Student: The target is large ribosomal subunit protein uL24 from Gammaproteobacteria: MRKIRQEDQVIVIAGRDKGKRGEVVRVLDDDRLVVAGVNLVKKHQRANPQANQQGGILEREAPIHVSNVAIYNEESDRPDRVGIRVEDGRRVRYFKSDGSLVDGE

The starting binder is a nanobody: QVQLVESGGGLVQPGGSLRLSCAASGITFSMFSAGWYRQAPGKQRELVARSSRSGKLFYADSVKGRFTISRDNDKSTVYLQMNSLKPEDTAVYYCNIFIVLPSDRDYDSSWGQGTQVTVSS

This is the structural model for those sequences.
């Protein structure tokens, strides 16, 4: 079970975007993430008339390594850590600071 | 092919309100994370608000309590209600979606053309 998953709220804890928060929109191979609003870069895109796609310079979130983020505990408004425990026969993720569930209820 | 069209921008006085709309075509909107970014002249584009595919909401600290994101999946539209507008909210506002398909090795995202919001007395 991965500790950081798609749709989690995370905060960047290292690097040039330290302190930014965002939604994990994609989990990639090799422990990398795409986080909305984080690591925005310009990317050249070629025109594709067959797909009715204009070329040019686009903004795009580049991947970052999972070690550069922490789960964000919105209720306590702070960075946190993820634990995994068994509840009612199921593995669930919890915030280590207060034991509450990451996925709620 | 995905196309996003923003509307609802304009000139408004401080304390005023605007509602932005972003209509999507060429996709099943319920399958995507969607949100609003903004870019002021000479500044980097920044995330303002986001609605995940499952309906989780995110707001930048600078707009929390003043802006509300919502979506209507049947109309393939995402909205941004902006209240208590301040001069620092002046920017071009962009709609964005993220497409995550299991068969793709890469992620895909789409942007609208932008709509100008100007807050000035």
């Amino acid at each position: 079970m991965r500790k950081i998953r798609q749709e989690d709220q995370v905060i960047v804890i290292a690097g040039r975007d330290k302190g930014k928060r965002g939604e994990v929109v994609r989990v990639l191979d090799d422990d990398r993430l795409v986080v909305a609003g984080v690591n925005l870069v310009k990317k050249h895109q070629r025109a594709n008339p067959q797909a009715n796609q204009q070329g040019g310079i686009l903004e795009r979130e580049a991947p970052i390594h999972v070690s550069n983020v922490a789960i964000y505990n919105e209720e306590s408004d702070r960075p946190d850590r993820v634990g995994i425990r068994v509840e009612d026969g199921r593995r669930v993720r919890y915030f280590k600071s207060d034991g509450s569930l990451v996925d709620g209820e | 092919q995905v196309q996003l069209v923003e509307s609802g921008g304009g000139l408004v006085q401080p304390g005023g309100s605007l509602r932005l709309s972003c209509a999507a075509s060429g996709i099943t909107f319920s399958m995507f994370s969607a949100g609003w970014y903004r870019q002021a002249p000479g500044k980097q584009r920044e995330l303002v608000a986001r609605s995940s595919r499952s309906g989780k909401l995110f707001y930048a600290d600078s707009v929390k309590g003043r802006f509300t994101i919502s979506r209507d999946n049947d109309k393939s539209t995402v909205y941004l209600q902006m209240n208590s507008l301040k001069p620092e909210d002046t920017a071009v506002y962009y709609c964005n979606i993220f497409i995550v398909l299991p068969s793709d090795r890469d992620y895909d995202s789409s942007w609208g053309q932008g709509t100008q919001v100007t807050v000035s007395s």

How does it sit?

Tutor: Structures and binding changes here are all computed, not measured in a laboratory. Numbering is sequential along each chain. The binder's CDR1 and CDR2 loops face the target's acidic Glu7 and Glu23, CDR3 covers target Val25, Arg26, Val34 and Arg60, and the framework rests around target Gly37 and Glu59. This design is our first reference.

Student: Binder Arg50 forms a salt bridge with target Glu23 and touches Ala36. Is arginine 50 to methionine expected to increase affinity?

Tutor: No, a large decrease is expected. Methionine still reaches target Glu23 but cannot pair with its charge, which probably explains the loss.

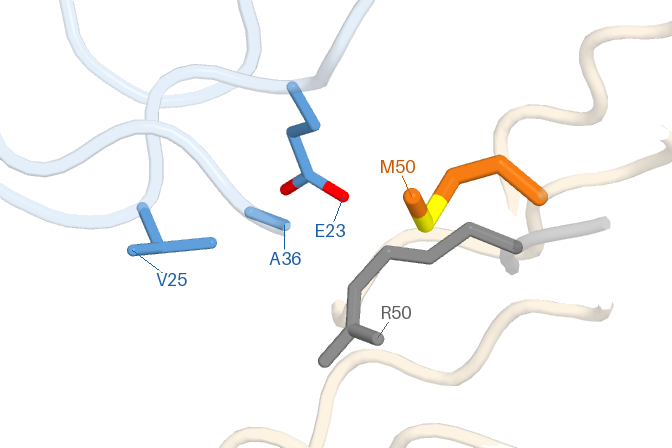
Arginine 50 to methionine, with the old side chain gray, the new orange, and target Glu23, Val25 and Ala36 blue. Each close-up shows one of several predicted models, with close polar atoms joined by dashes; the discussion ignores those that don't recur across predictions.

Student: Binder Ser52 hydrogen-bonds to target Glu7, and binder Phe98 lies against target Val25 and Val34. After serine 52 to aspartate and phenylalanine 98 to serine, does predicted binding go down?

Tutor: Yes, sharply, and the binder shifts. Asp52 brings negative charge beside target Glu7, while Ser98 loses target Val34. Repulsion, lost hydrophobic contact or both could be responsible.

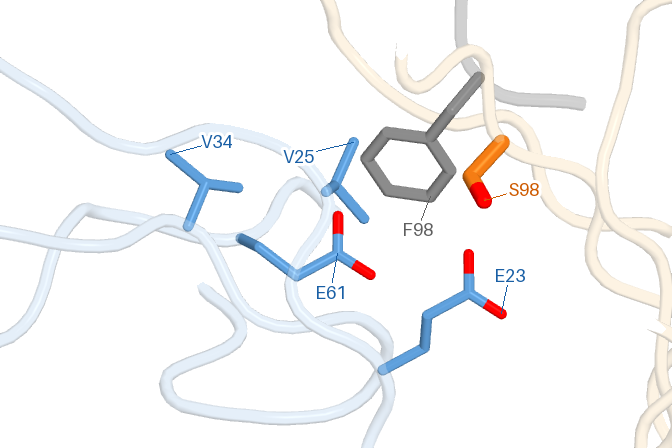
Phenylalanine 98 to serine, with target Glu23, Val25, Val34 and Glu61.

Student: Besides Phe98 on those valines, the binder has Val100 against target Arg26. Is the mutant with phenylalanine 98 to isoleucine and valine 100 to alanine predicted to be stronger or weaker?

Tutor: Neither, so the reference stays. Ile98 keeps target Val25 and Ala100 keeps target Arg26, suggesting that smaller hydrophobic groups suffice.

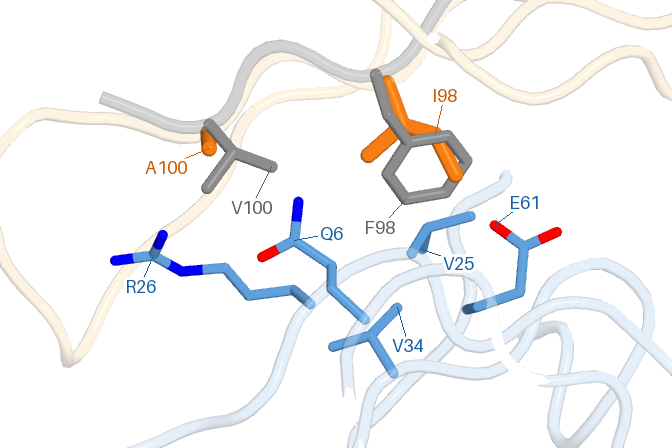
Phenylalanine 98 to isoleucine and valine 100 to alanine, with target Val25, Arg26 and Val34.

Student: At that same Arg26 contact, will valine 100 to phenylalanine let the binder engage more strongly?

Tutor: No, it is predicted to engage about as strongly, and is not kept. The ring settles against target Gln6 instead, apparently an even trade.

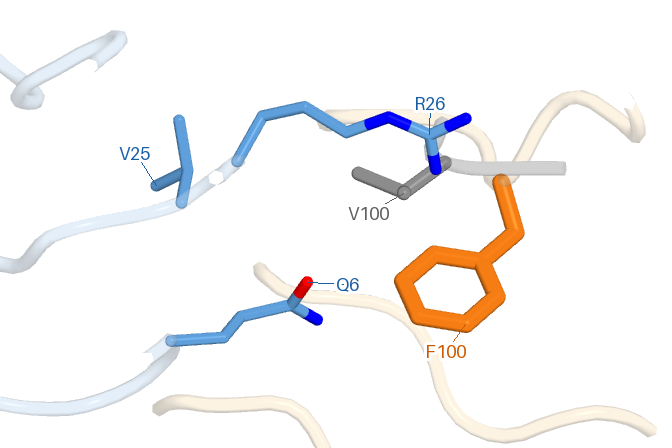
Valine 100 to phenylalanine, with target Gln6, Val25 and Arg26.

Student: Binder Ser54 hydrogen-bonds to target Glu7. Binder Tyr107 contacts target Val34 and Pro63 and hydrogen-bonds to Arg60 and the Glu61 backbone. Does serine 54 to proline with tyrosine 107 to tryptophan improve binding?

Tutor: No, modelled binding is much worse. Pro54 loses its contact. Trp107 adds target Leu28 but lacks tyrosine's side-chain hydrogen bonds. Losing either hydroxyl could matter.

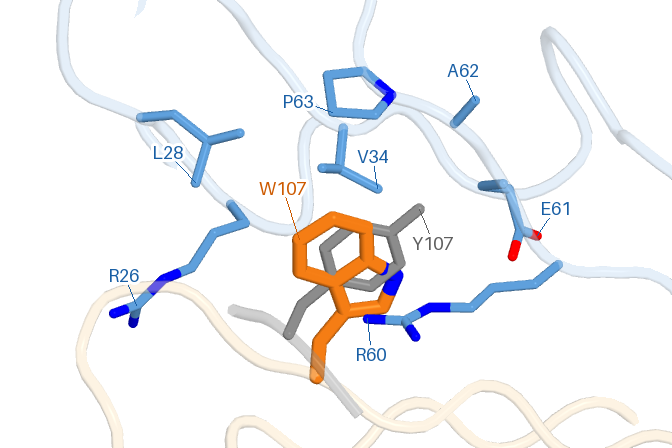
Tyrosine 107 to tryptophan, with target Leu28, Val34, Arg60 and Glu61.

Student: Binder Arg53 only grazes target Glu7. Does arginine 53 to valine bring about stronger binding than the reference?

Tutor: Yes, stronger binding is predicted, and this becomes the reference. Val53 merely brushes target Glu7 and Glu23, so its own contacts don't explain the gain. Framework contacts rearrange, with binder Arg45 forming a salt bridge to target Glu59.

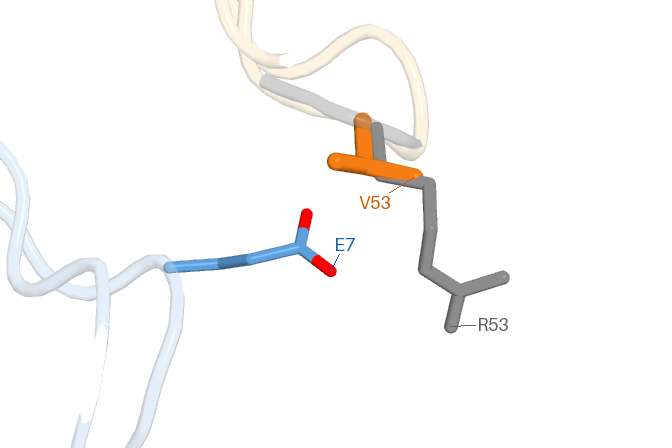
Arginine 53 to valine, with target Glu7.

Student: In the binder, Ser33 hydrogen-bonds to target Glu23, Ser51 has no steady contact, and Val53 and Ser103 only skim the target. Are serine 33 to phenylalanine, serine 51 to lysine, valine 53 to threonine and serine 103 to glutamate expected to increase affinity?

Tutor: No, a large decrease is expected, with a shifted pose. Phe33 presses against target Glu23, Val25 and Ala36 without the hydrogen bond, while the others make little or no contact. The bulky ring may displace the binder, though its effect isn't isolated.

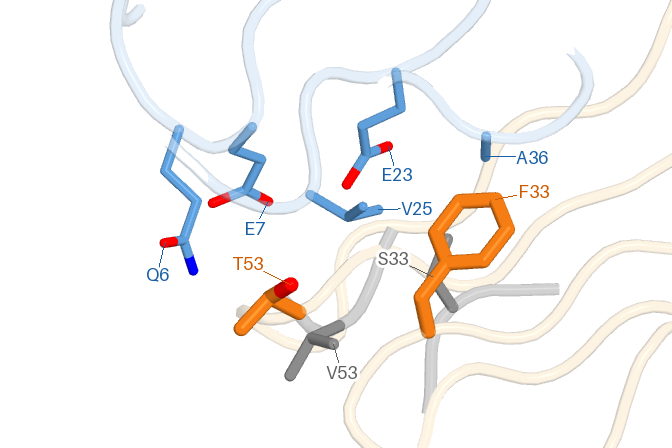
Serine 33 to phenylalanine and valine 53 to threonine, with target Glu7, Glu23, Val25 and Ala36.

Student: Binder Arg50 pairs with target Glu23, while binder Phe98, Ser103 and Tyr107 lie by target Val25, Arg26 and Arg60, respectively. After arginine 50 to tyrosine, phenylalanine 98 to proline, serine 103 to asparagine and tyrosine 107 to arginine, does binding go down?

Tutor: Yes, it is predicted to fall steeply. No reliable pose emerges, so there are no contacts to interpret. Perhaps too many interactions disappear together.

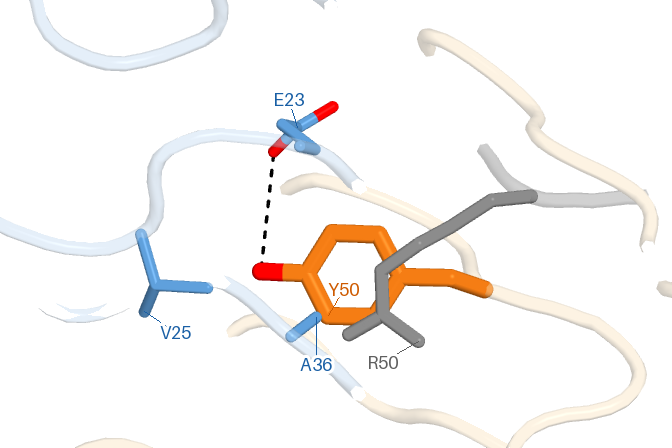
Arginine 50 to tyrosine, with target Glu23, Val25 and Ala36.

Student: Binder Phe58 rests on target Asp8, Gln9 and Glu23, and binder Leu101 has no steady partner. The binder's Asp104 backbone hydrogen-bonds to target Arg26, which binder Asp106 grazes. Is the mutant with phenylalanine 58 to isoleucine, leucine 101 to tyrosine, aspartate 104 to threonine and aspartate 106 to glutamate stronger or weaker?

Tutor: Stronger in the prediction, and all four are carried forward. Ile58 keeps target Gln9 and Glu23, Thr104 keeps the backbone bond, and Tyr101 and Glu106 brush target Arg26. Binder Lys64 gains a salt bridge to target Glu74, which may help, but no single substitution can be credited.

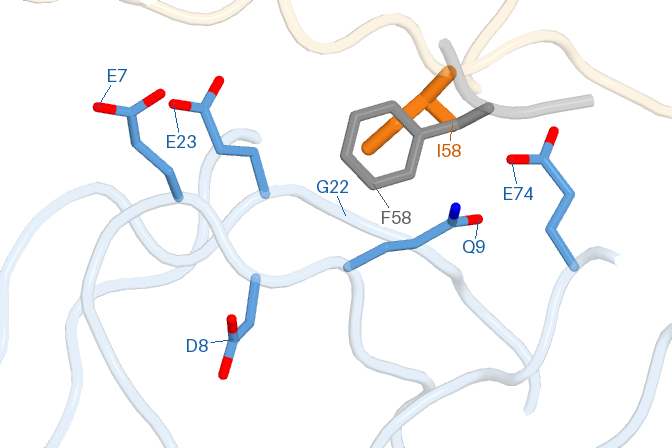
Phenylalanine 58 to isoleucine, with target Asp8, Gln9, Glu23 and Glu74.

Student: Binder Arg105 forms a salt bridge with target Asp29. Will arginine 105 to aspartate let the binder engage more strongly?

Tutor: No, computed binding is about level, so arginine stays. Asp105 sits near target Asp29's like charge but contacts Leu28, and binder Tyr101 gains a backbone bond to target Arg26. These may offset the lost bridge.

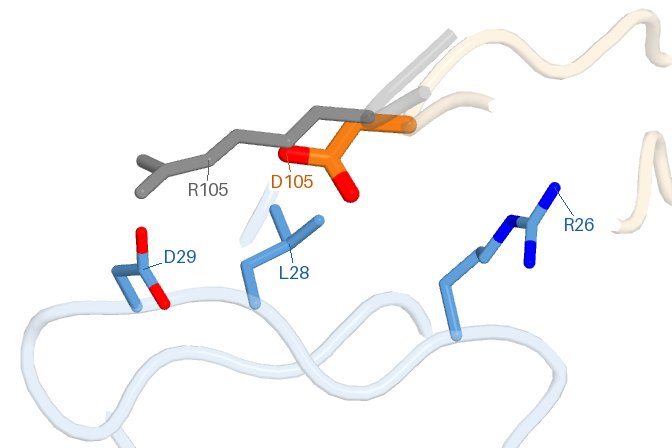
Arginine 105 to aspartate, with target Arg26, Leu28 and Asp29.

Student: Binder Ser33, Ser54, Thr104 and Tyr107 hydrogen-bond to target Glu23, Glu7, Arg26 and Glu61, respectively. Do serine 33 to aspartate, serine 54 to arginine, threonine 104 to isoleucine and tyrosine 107 to glutamine improve binding?

Tutor: No, predicted binding is far worse, and the binder cannot be placed with confidence. An acid facing target Glu23 and the missing tyrosine ring are plausible causes, but remain guesses.

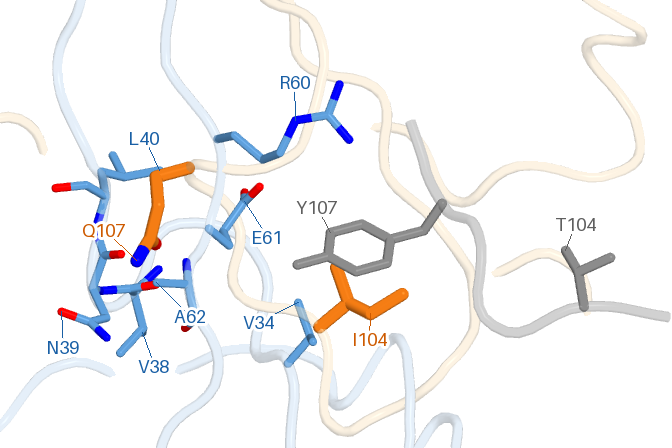
Tyrosine 107 to glutamine and threonine 104 to isoleucine, laid onto the reference pose, with target Val34, Arg60 and Glu61.

Student: Binder Phe98 now touches target Val25, Val34 and Glu61, and binder Val100 still meets target Arg26. Does phenylalanine 98 to isoleucine with valine 100 to leucine bring about stronger binding?

Tutor: Yes, stronger binding is predicted, making this the reference. Ile98 contacts target Val25 and Ala36, and Leu100 keeps target Arg26. Binder Tyr101 and Tyr107 gain hydrogen bonds to target Arg26 and Arg60. Since Ile98 with Ala100 is neutral, leucine may fill the space better, although the reference has also changed in between.

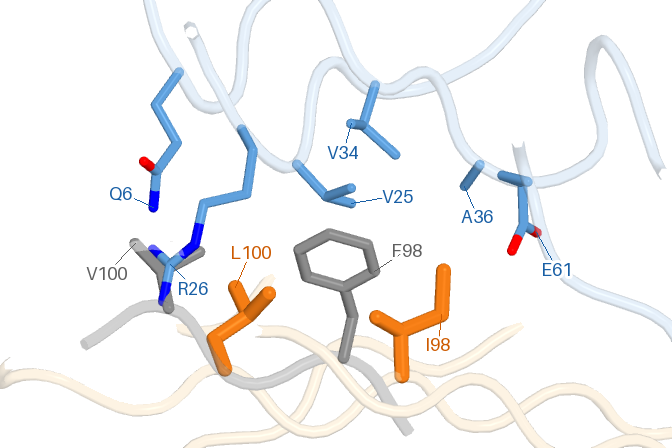
Phenylalanine 98 to isoleucine and valine 100 to leucine, with target Val25, Arg26 and Ala36.

Student: Binder Ser52 still hydrogen-bonds to target Glu7. Is serine 52 to glutamate expected to increase affinity?

Tutor: No, a large decrease is expected. Glu52 loses that bond and lies against target Glu23, and binder Ser54 loses its backbone bond to target Glu7. Repulsion is the likely cause, consistent with the Asp52 mutant.

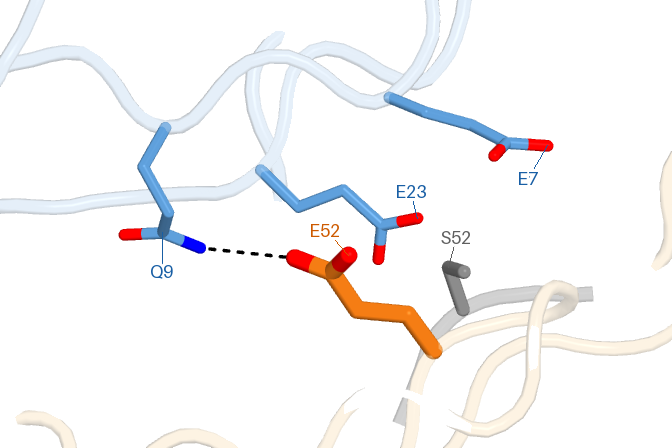
Serine 52 to glutamate, with target Glu7, Gln9 and Glu23.

Student: In the reference, both those serines bond to target Glu7. After serine 52 to proline and serine 54 to glutamate, does binding go down?

Tutor: Yes, predicted binding goes down. Pro52 touches target Glu7 and Glu23, and Glu54 keeps only its backbone bond to Glu7. The missing hydroxyls or the added acid probably account for it.

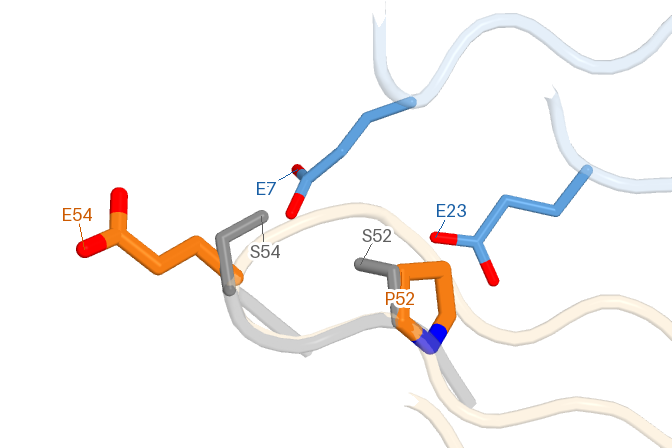
Serine 52 to proline and serine 54 to glutamate, with target Glu7 and Glu23.

Student: Binder Arg50 bridges to target Glu23, and binder Tyr101's backbone bonds to target Arg26. Is the mutant with arginine 50 to phenylalanine and tyrosine 101 to aspartate stronger or weaker?

Tutor: Much weaker, as modelled. Asp101 keeps the backbone bond. Phe50 touches target Glu23 and Ala36 without a salt bridge, and binder Ser33 and Ser52 lose their original hydrogen bonds. Together with the Met50 mutant, this suggests that the positive charge matters.

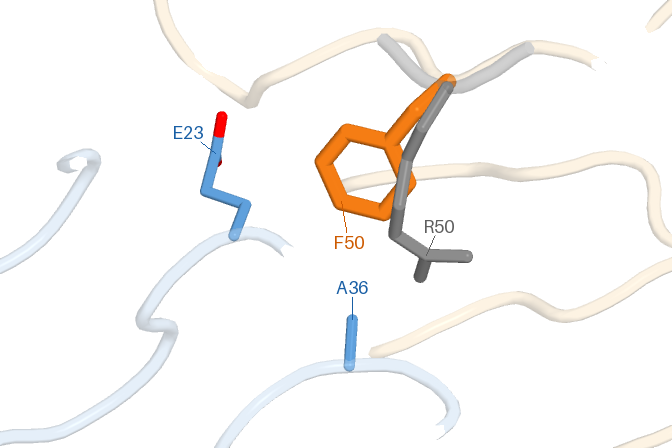
Arginine 50 to phenylalanine, with target Glu23 and Ala36.

Student: Binder Ser52 holds target Glu7, binder Leu100 and Tyr101 meet target Arg26, and binder Tyr107 contacts target Val34, Arg60 and Glu61. Will serine 52 to lysine, leucine 100 to asparagine, tyrosine 101 to isoleucine and tyrosine 107 to isoleucine let it engage more strongly?

Tutor: No, far less strongly in the prediction, and the pose moves. Lys52 bonds to target Glu7's backbone, Asn100 and Ile101 lose steady contact, and Ile107 makes only a backbone bond to target Arg26. The loss of CDR3 packing probably contributes.

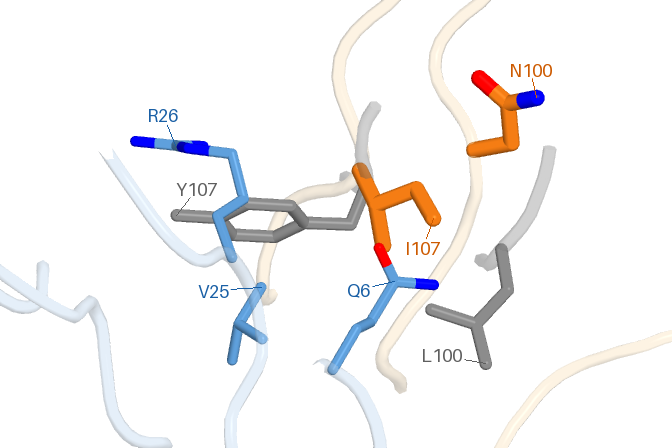
Tyrosine 107 to isoleucine and leucine 100 to asparagine, with the old binder laid onto the new pose beside target Gln6, Val25 and Arg26.

Student: Which design is best overall?

Tutor: The one carrying Val53, Ile58, Ile98, Leu100, Tyr101, Thr104 and Glu106. It has a confidently modelled interface and is predicted to bind far better than the start: QVQLVESGGGLVQPGGSLRLSCAASGITFSMFSAGWYRQAPGKQRELVARSSVSGKLIYADSVKGRFTISRDNDKSTVYLQMNSLKPEDTAVYYCNIIILYPSTREYDSSWGQGTQVTVSS

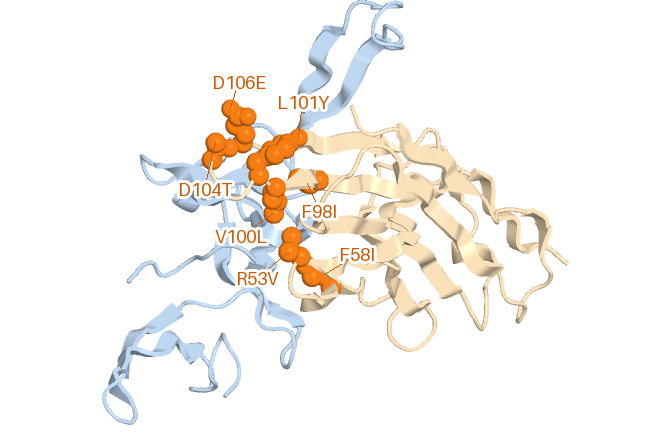
The final complex, with the target pale blue, the binder pale orange and side chains that differ from the start as orange spheres.

Student: What does this target want from a binder?

Tutor: The predictions favor meeting target Glu7 and Glu23 with a positive Arg50 and small hydroxyl side chains at binder positions 33, 52 and 54. They favor hydrophobic residues at binder 98 and 100 against target Val25 and Arg26, with isoleucine and leucine faring best. Binder Tyr107 supplies both packing and hydrogen bonds around target Val34, Arg60 and Glu61. CDR3 also holds target Arg26 through its backbone, which may explain why binder positions 101 and 104 to 106 can accept other side chains.

They disfavor acids at binder 52 and uncharged replacements for Arg50. Every mutant replacing binder Ser33, Ser54 or Tyr107 is also predicted to be weaker, though each carries other substitutions too.